Scientist: The target is Flagella cluster protein: METLGDGDGPIDVHDYRHGLKLLKETRETSHWANKRGYACPACGKPFEQLFISEKTDNTFTPSSVTPFCIRHEPDRILMFRH

The starting antibody Fv is: VH: QVQLQESGPGLVAPSQSLSITCTVSGFFLSTSIMNWVRQPPGKGLEWLGMIYSKDKKYYNSALKSRLSISKDNSKSQVFLKMNSLHTDDTARYYCARLVPIAFDYWGQGTTLTVSS VL: DIVLTQSPASLSASVGETVTITCRASGNIEDYLAWYQQKQGKSPQLLVYYADDLEDGVPSRFSGSGSGTQYSLKINSLQPEDFGSYYCQHAATDVITFGGGTKLEIK

Computed backbone of the complex, before any changes:
């Protein structure tokens, strides 16, 4: 099982293009589906969707009790929904 | 809204070089994989190469020695250069975005004619 | 490099018919296959990706199938707007290739 990312550097989603599907994008955000079961870098479990945002303010509405993980990079956040 | 627009010289003599620019808007060029594809008149699509977000490049194996792809993220531009042109290089040239295994957005293309 | 062999090269069919176009890869491409429609004088338009996932806005009469080295695009109940050229494309490696194309003409 391959983990998204390779350590403490910013994640380049294009290194994982064979298993991530772009669902939606705006100028500052993108939503991705995990087609290959990549593991979340924060918790080690497969995630279902990845949200990437360069916005200052972000709002998330939980749809389940399943945890989500947030990774903060210098100019953006990554949110892994499980 | 996503837009890709190619611009190029239109007509070039054999043995000269081609430079085509793709100007993009509406998405993250710095996090995208951009591609060049050409189509000779009445013929099929031929992939020329791509550039990853961190400037790693891959080229059509048969054309690799004549191709160069680069980009300028601050100008939202991707560039194609092709040397030693032949009349067989006459085609419509497209830029396209790879996401992640398919081309979801294409420019309208620009026609190159290689003729004396 | 992986070569995609597309068949047939041309096909004549009537409105209302069902047609199937095939794409054979010279090596396993693990469903990293897409299908495109191209109308005369226009840019290609994505129909199907990951072998069988339909792009948003594409009519449900289009469907993709296959695995490994053998893939198909099926068009049920052809409409007048479906005539044009169709291409398959793989991205299983970092050297991308297209099939040779299929011209679908009205009978």
């Amino acid at each position: 099982m391959e983990t998204l990312g390779d350590g403490d550097g910013p994640i380049d989603v294009h290194d994982y293009r064979h298993g991530l599907k772009l669902l939606k994008e705006t100028r500052e955000t993108s939503h991705w589906a995990n087609k290959r079961g990549y593991a979340c870098p924060a918790c080690g479990k497969p995630f279902e969707q990845l949200f990437i945002s360069e916005k200052t303010d972000n709002t998330f509405t939980p749809s389940s009790v399943t945890p989500f993980c947030i990774r903060h990079e210098p100019d953006r956040i990554l949110m892994f929904r499980h | 809204q996503v837009q890709l627009q190619e611009s190029g010289p239109g007509l070039v003599a054999p043995s000269q070089s081609l430079s085509i620019t793709c100007t993009v808007s509406g998405f993250f060029l710095s996090t995208s994989i951009m591609n060049w594809v050409r189509q000779p008149p009445g013929k099929g699509l031929e992939w020329l190469g791509m550039i990853y977000s961190k400037d790693k490049k891959y080229y059509n194996s048969a054309l690799k020695s004549r191709l160069s792809i680069s980009k300028d993220n601050s100008k939202s531009q991707v560039f194609l250069k092709m040397n030693s042109l032949h009349t067989d290089d006459t085609a419509r040239y497209y830029c396209a975005r790879l996401v992640p295994i398919a081309f979801d957005y294409w420019g309208q293309g620009t026609t190159l004619t290689v003729s004396s | 490099d992986i070569v995609l062999t597309q068949s047939p090269a041309s096909l004549s069919a009537s409105v209302g018919e069902t047609v199937t176009i095939t794409c054979r890869a010279s090596g396993n491409i693990e469903d990293y296959l897409a299908w495109y429609q191209q109308k005369q004088g226009k840019s290609p338009q994505l129909l199907v990706y990951y072998a069988d996932d339909l792009e948003d806005g594409v009519p449900s009469r289009f469907s993709g199938s296959g695995s490994g080295t053998q893939y198909s695009l099926k068009i049920n109940s052809l409409q007048p707007e479906d005539f044009g050229s169709y291409y398959c494309q793989h991205a299983a490696t970092d050297v991308i290739t297209f099939g040779g194309g299929t011209k679908l003409e009205i009978k």

Colleague: Every structure and outcome here is a computed prediction, untested by experiment.

Scientist: Numbering each chain sequentially, with H: for heavy and L: for light, what do H:P100L in CDR-H3 and L:D94P in CDR-L3 do?

Colleague: The pair ranks worse and is dropped. Originally, H:Pro100 rests against target Arg17 and makes a backbone hydrogen bond to it, while L:Asp94 supplies a salt bridge. Proline cannot replace that charge, but the new pose is too uncertain to interpret.

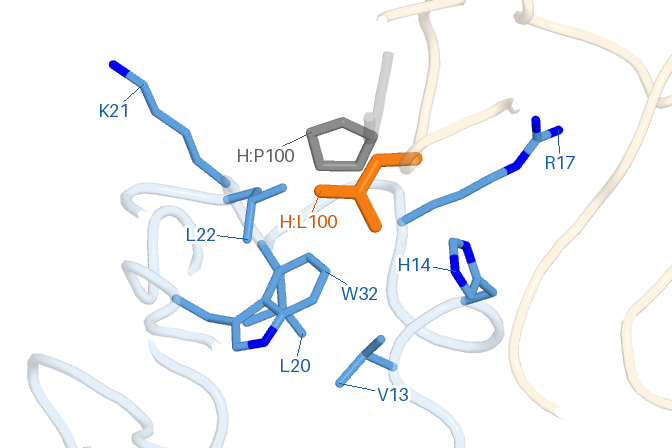
H:P100L near target Arg17 and Leu20, with the old side chain gray, the new orange and target residues blue. Dashes in these pictures mark polar contacts in a single prediction; some don't hold up in repeat predictions, and the text doesn't count them.

Scientist: What about H:P100S with L:T93Y in CDR-L3?

Colleague: This design is predicted to bind more tightly and becomes the baseline. Both positions keep their backbone bonds to target Arg17, and H:Ser100, which has the hydroxyl proline lacks, adds a bond to target Leu20's backbone. H:Val99 and H:Ile101 now also reach target Trp32 and His18, respectively. Neither substitution can be credited alone.

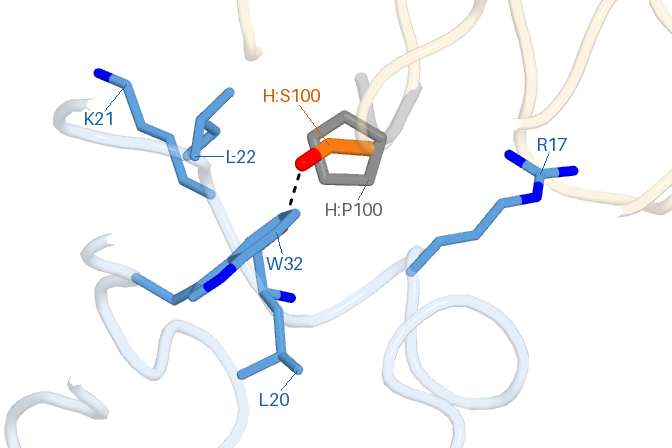
H:P100S beside target Arg17, Leu20 and Trp32.

Scientist: And H:S32H in CDR-H1 with L:D53E in CDR-L2?

Colleague: They rank better, so both carry forward. H:Ser32 only grazes target His14, whereas the longer histidine hydrogen-bonds to target Glu25. L:Glu53 keeps aspartate's salt bridges to target Lys21 and Lys35, and L:Tyr93 gains a bond to target Asp15. The added polar contacts may explain the improvement.

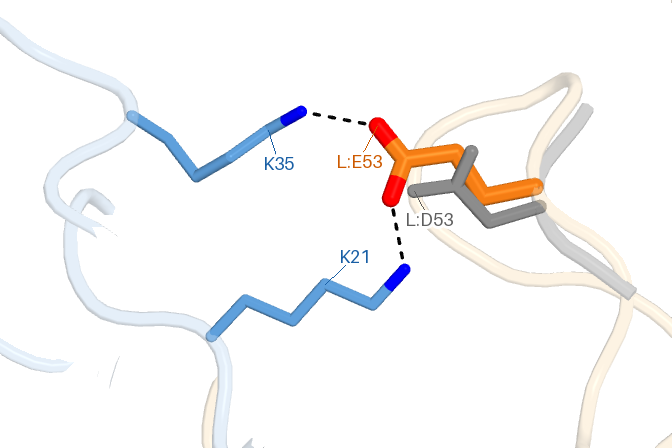
L:D53E with target Lys21 and Lys35.

Scientist: How do H:V99M in CDR-H3 and L:Y93M fare?

Colleague: They are expected to reduce affinity sharply. Valine packs against target Leu22 and Trp32; methionine trades Trp32 for Lys21, which loses its salt bridge to L:Glu53. L:Met93 gives up tyrosine's bonds to target Asp15 and Arg17. These flexible side chains may fit less snugly, and the baseline stays.

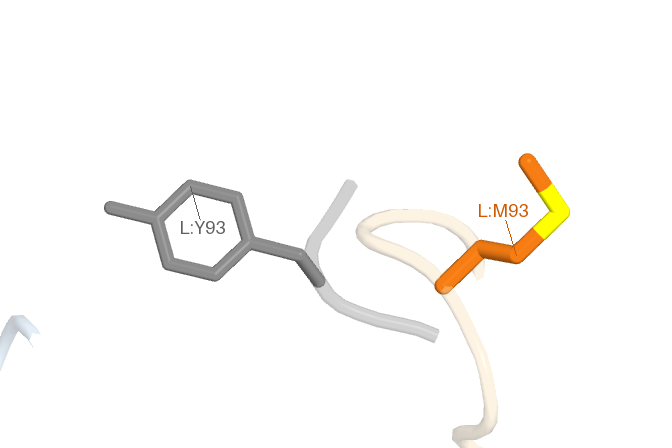
L:Y93M, with the old binder overlaid on the new pose and no target residue near enough to draw.

Scientist: What does H:T31H in CDR-H1 do alone?

Colleague: It is predicted to bind much more tightly and joins the baseline. Histidine keeps threonine's backbone bond to target His14 and adds a hydrogen bond to target Glu54, probably because its ring reaches farther. Across the interface, L:Glu30 and L:Tyr32 regain contacts with target Arg36.

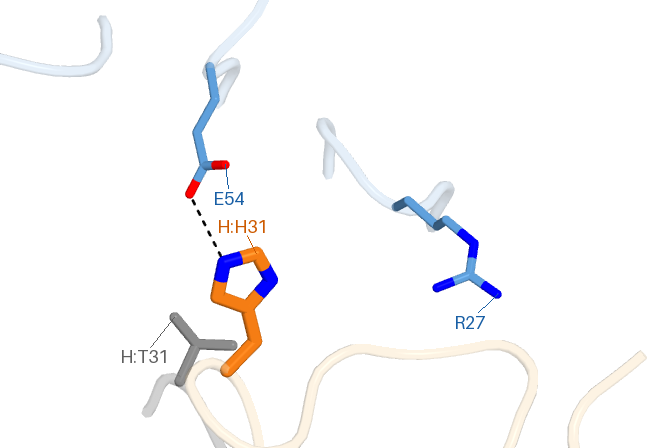
H:T31H near target Arg27 and Glu54.

Scientist: Suppose the next round reverts two positions, with H:H32S and L:E53D?

Colleague: That ranks far worse, so H:His32 and L:Glu53 remain. Serine loses the bond to target Glu25, while aspartate still bridges target Lys21 and Lys35. This suggests the histidine matters more, though the substitutions are never separated.

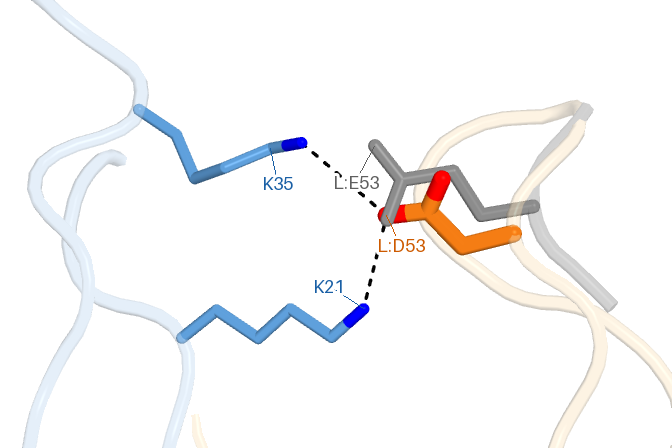
L:E53D with target Lys21 and Lys35.

Scientist: What happens with H:S100D and L:Y93W?

Colleague: Together they are predicted to be very harmful and are discarded. H:Asp100 loses serine's bond to target Leu20's backbone, perhaps because a carboxylate cannot donate a hydrogen bond. L:Trp93 lies against target Asp15, Arg17 and His18, but without tyrosine's hydroxyl it no longer bonds to Asp15. Extra packing apparently does not compensate.

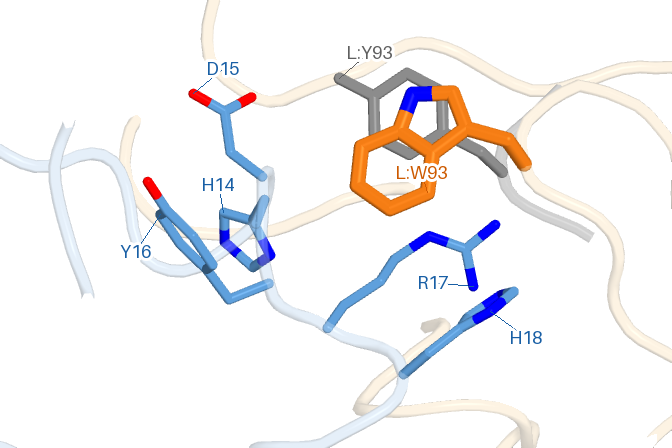
L:Y93W beside target Asp15, Arg17 and His18.

Scientist: And L:Y32S by itself, in CDR-L1?

Colleague: Affinity is expected to fall, so tyrosine stays. Serine still hydrogen-bonds to target Arg36, but the ring's packing against target His18 and Arg36 disappears, as does the bond from L:Tyr93 to target Asp15. The aromatic surface seems to contribute something a hydroxyl alone cannot.

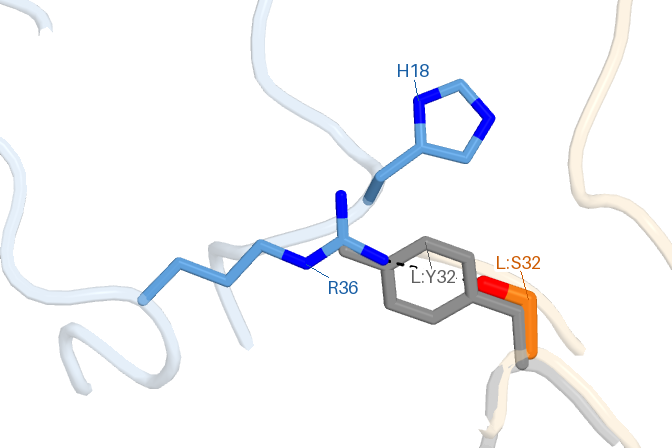
L:Y32S with target His18 and Arg36.

Scientist: How about H:V99T with L:A91L in CDR-L3?

Colleague: The pair ranks much worse and is set aside. Threonine resembles valine in shape, yet loses target Trp32 and only brushes Leu22, plausibly because its hydroxyl suits that hydrophobic patch poorly. L:Leu91 merely keeps alanine's backbone bond to target His18. The links from H:His31 to target Glu54 and H:Arg97 to target Glu25 also break.

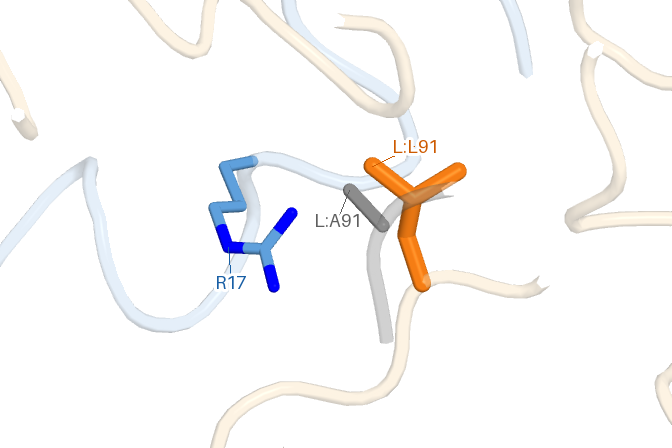
L:A91L near target Arg17.

Scientist: What follows from H:R97Y in CDR-H3 and L:Y49F in the framework?

Colleague: Binding is predicted to be far weaker, leaving the baseline unchanged. H:Arg97 forms a salt bridge with target Glu25, whereas neutral tyrosine finds no lasting contact. L:Phe49 packs against target Lys21 as tyrosine does, so the lost charge is the likelier cause, though it is not isolated.

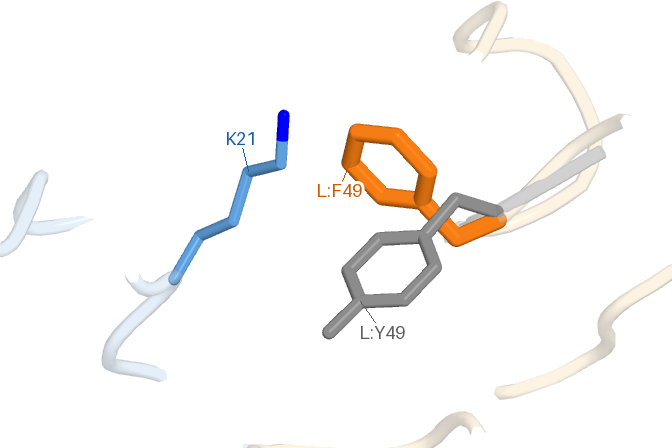
L:Y49F against target Lys21.

Scientist: And the neighboring substitutions H:V99K and H:S100N?

Colleague: They are expected to reduce affinity greatly and are not kept. H:Lys99 touches target Leu22 but loses Trp32, bringing charge to a hydrophobic spot. H:Asn100 still bonds to target Arg17 and Leu20, yet the pose shifts, and H:His31 and H:His32 lose their glutamate partners. Keeping local bonds may not suffice when the whole antibody moves.

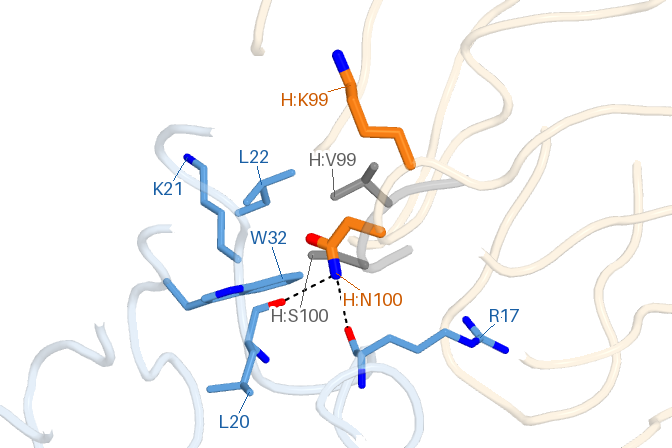
H:V99K and H:S100N among target Arg17, Leu20, Leu22 and Trp32.

Scientist: What does H:L98E in CDR-H3 bring?

Colleague: It ranks far worse, so leucine remains. Leucine hardly meets target Arg17, and glutamate forms a salt bridge with it. However, H:Tyr52 loses its bond to that arginine, H:Arg97 loses target Glu25, and H:His31 swaps target Glu54 for Glu25. The new charge pair seems to cost more than it supplies.

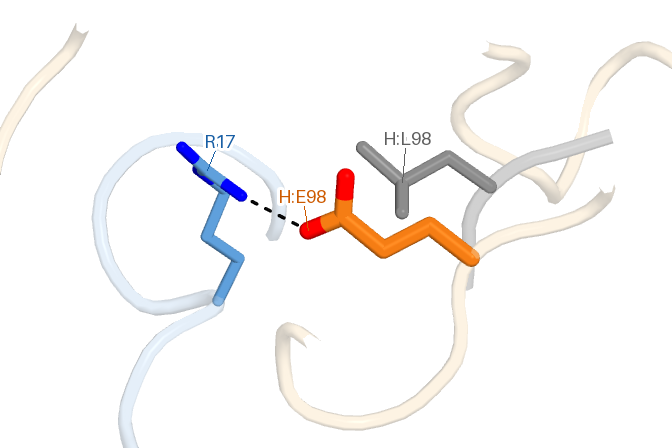
H:L98E with target Arg17.

Scientist: What about H:I33E in CDR-H1?

Colleague: This is predicted to be strongly harmful and is dropped. Glutamate retains isoleucine's packing against target His14 and adds a hydrogen bond. But H:Val99 loses both hydrophobic partners, and H:His31 loses target Glu54. A charge here may unsettle the surrounding loops.

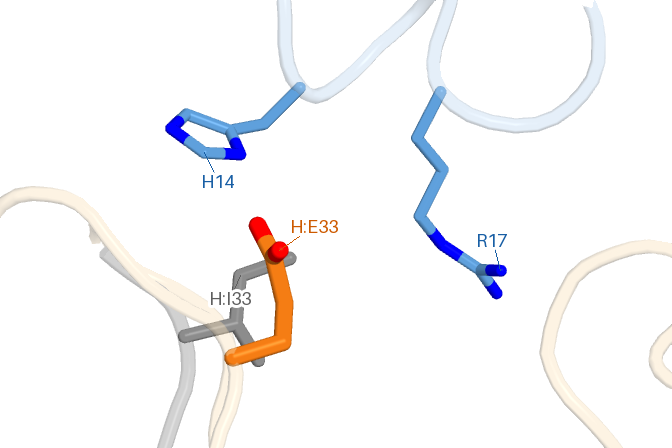
H:I33E near target His14 and Arg17.

Scientist: How does H:S100T combine with L:Y32Q?

Colleague: The design is predicted to bind much more weakly, and the baseline holds. H:Thr100 packs against target Arg17 and Trp32 but loses the bond to Leu20. L:Gln32 gives up target Arg36 and scarcely reaches His18, again suggesting that the ring matters. The pose also shifts, separating H:His31 and H:His32 from their glutamate partners.

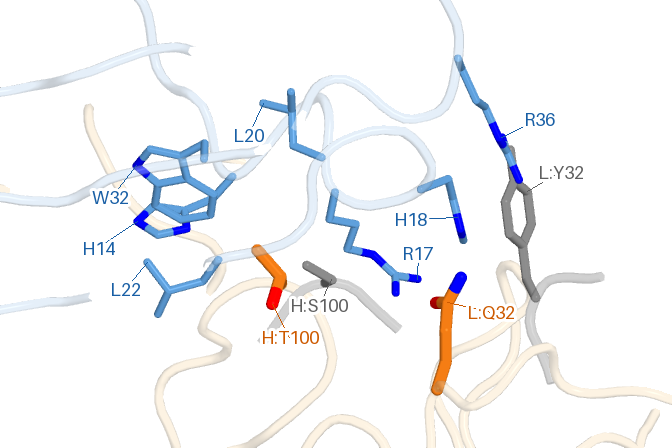
H:S100T and L:Y32Q with target Arg17, His18, Leu20, Trp32 and Arg36.

Scientist: And H:F28W in CDR-H1 with H:I101M in CDR-H3?

Colleague: They rank much worse and are left out. H:Trp28 keeps phenylalanine's packing against target Arg27 and adds a bond to its backbone. H:Met101, however, loses isoleucine's contact with target His18, and L:Tyr93 lets go of target Asp15. Those losses may outweigh the gain, though either substitution could be responsible.

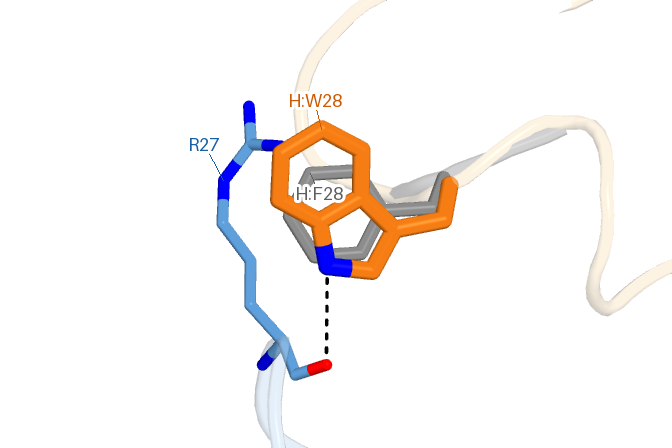
H:F28W beside target Arg27.

Scientist: Which design is best overall?

Colleague: The one carrying H:T31H, H:S32H, H:P100S, L:D53E and L:T93Y. It ranks far better than the start, and its interface is modelled with confidence.

Its sequence is: VH: QVQLQESGPGLVAPSQSLSITCTVSGFFLSHHIMNWVRQPPGKGLEWLGMIYSKDKKYYNSALKSRLSISKDNSKSQVFLKMNSLHTDDTARYYCARLVSIAFDYWGQGTTLTVSS VL: DIVLTQSPASLSASVGETVTITCRASGNIEDYLAWYQQKQGKSPQLLVYYADELEDGVPSRFSGSGSGTQYSLKINSLQPEDFGSYYCQHAAYDVITFGGGTKLEIK

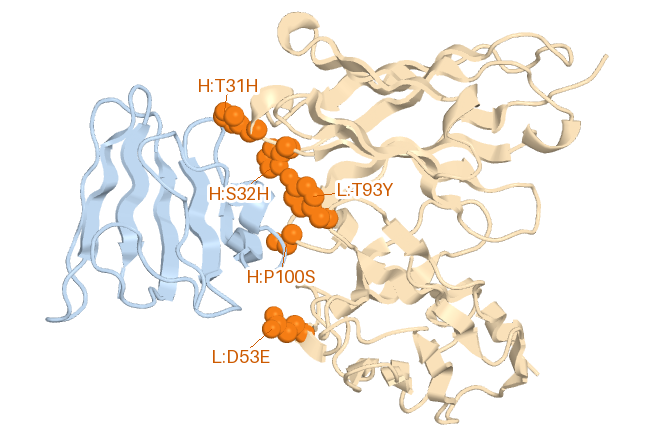
The final complex, with the target pale blue, the binder pale orange and side chains that differ from the start as orange spheres.

Scientist: So what does this target want from a binder?

Colleague: The predictions favor hydrogen-bond donors facing its acids: H:His31 for target Glu54, H:His32 and positively charged H:Arg97 for Glu25, and L:Tyr93 for Asp15. H:His31 has the clearest support as an improvement, since it is introduced alone. On the basic side, L:Glu53 pairs with target Lys21 and Lys35, and L:Glu30 with Arg36.

They also favor an aromatic L:Tyr32 against target His18 and Arg36, and branched hydrophobic residues: H:Ile33 on target His14, H:Val99 on Leu22 and Trp32, and H:Ile101 on His18. Small, polar H:Ser100 bonds to target Arg17 and Leu20, while the CDR-L3 backbone holds Arg17 and His18.

The predictions argue against glutamate at H:33 or H:98 and against removing the ring at L:32. Longer or polar residues at H:99 and replacements for H:Ser100 also fare poorly, though only in paired substitutions. A new contact seems of little use here when it disturbs the existing network.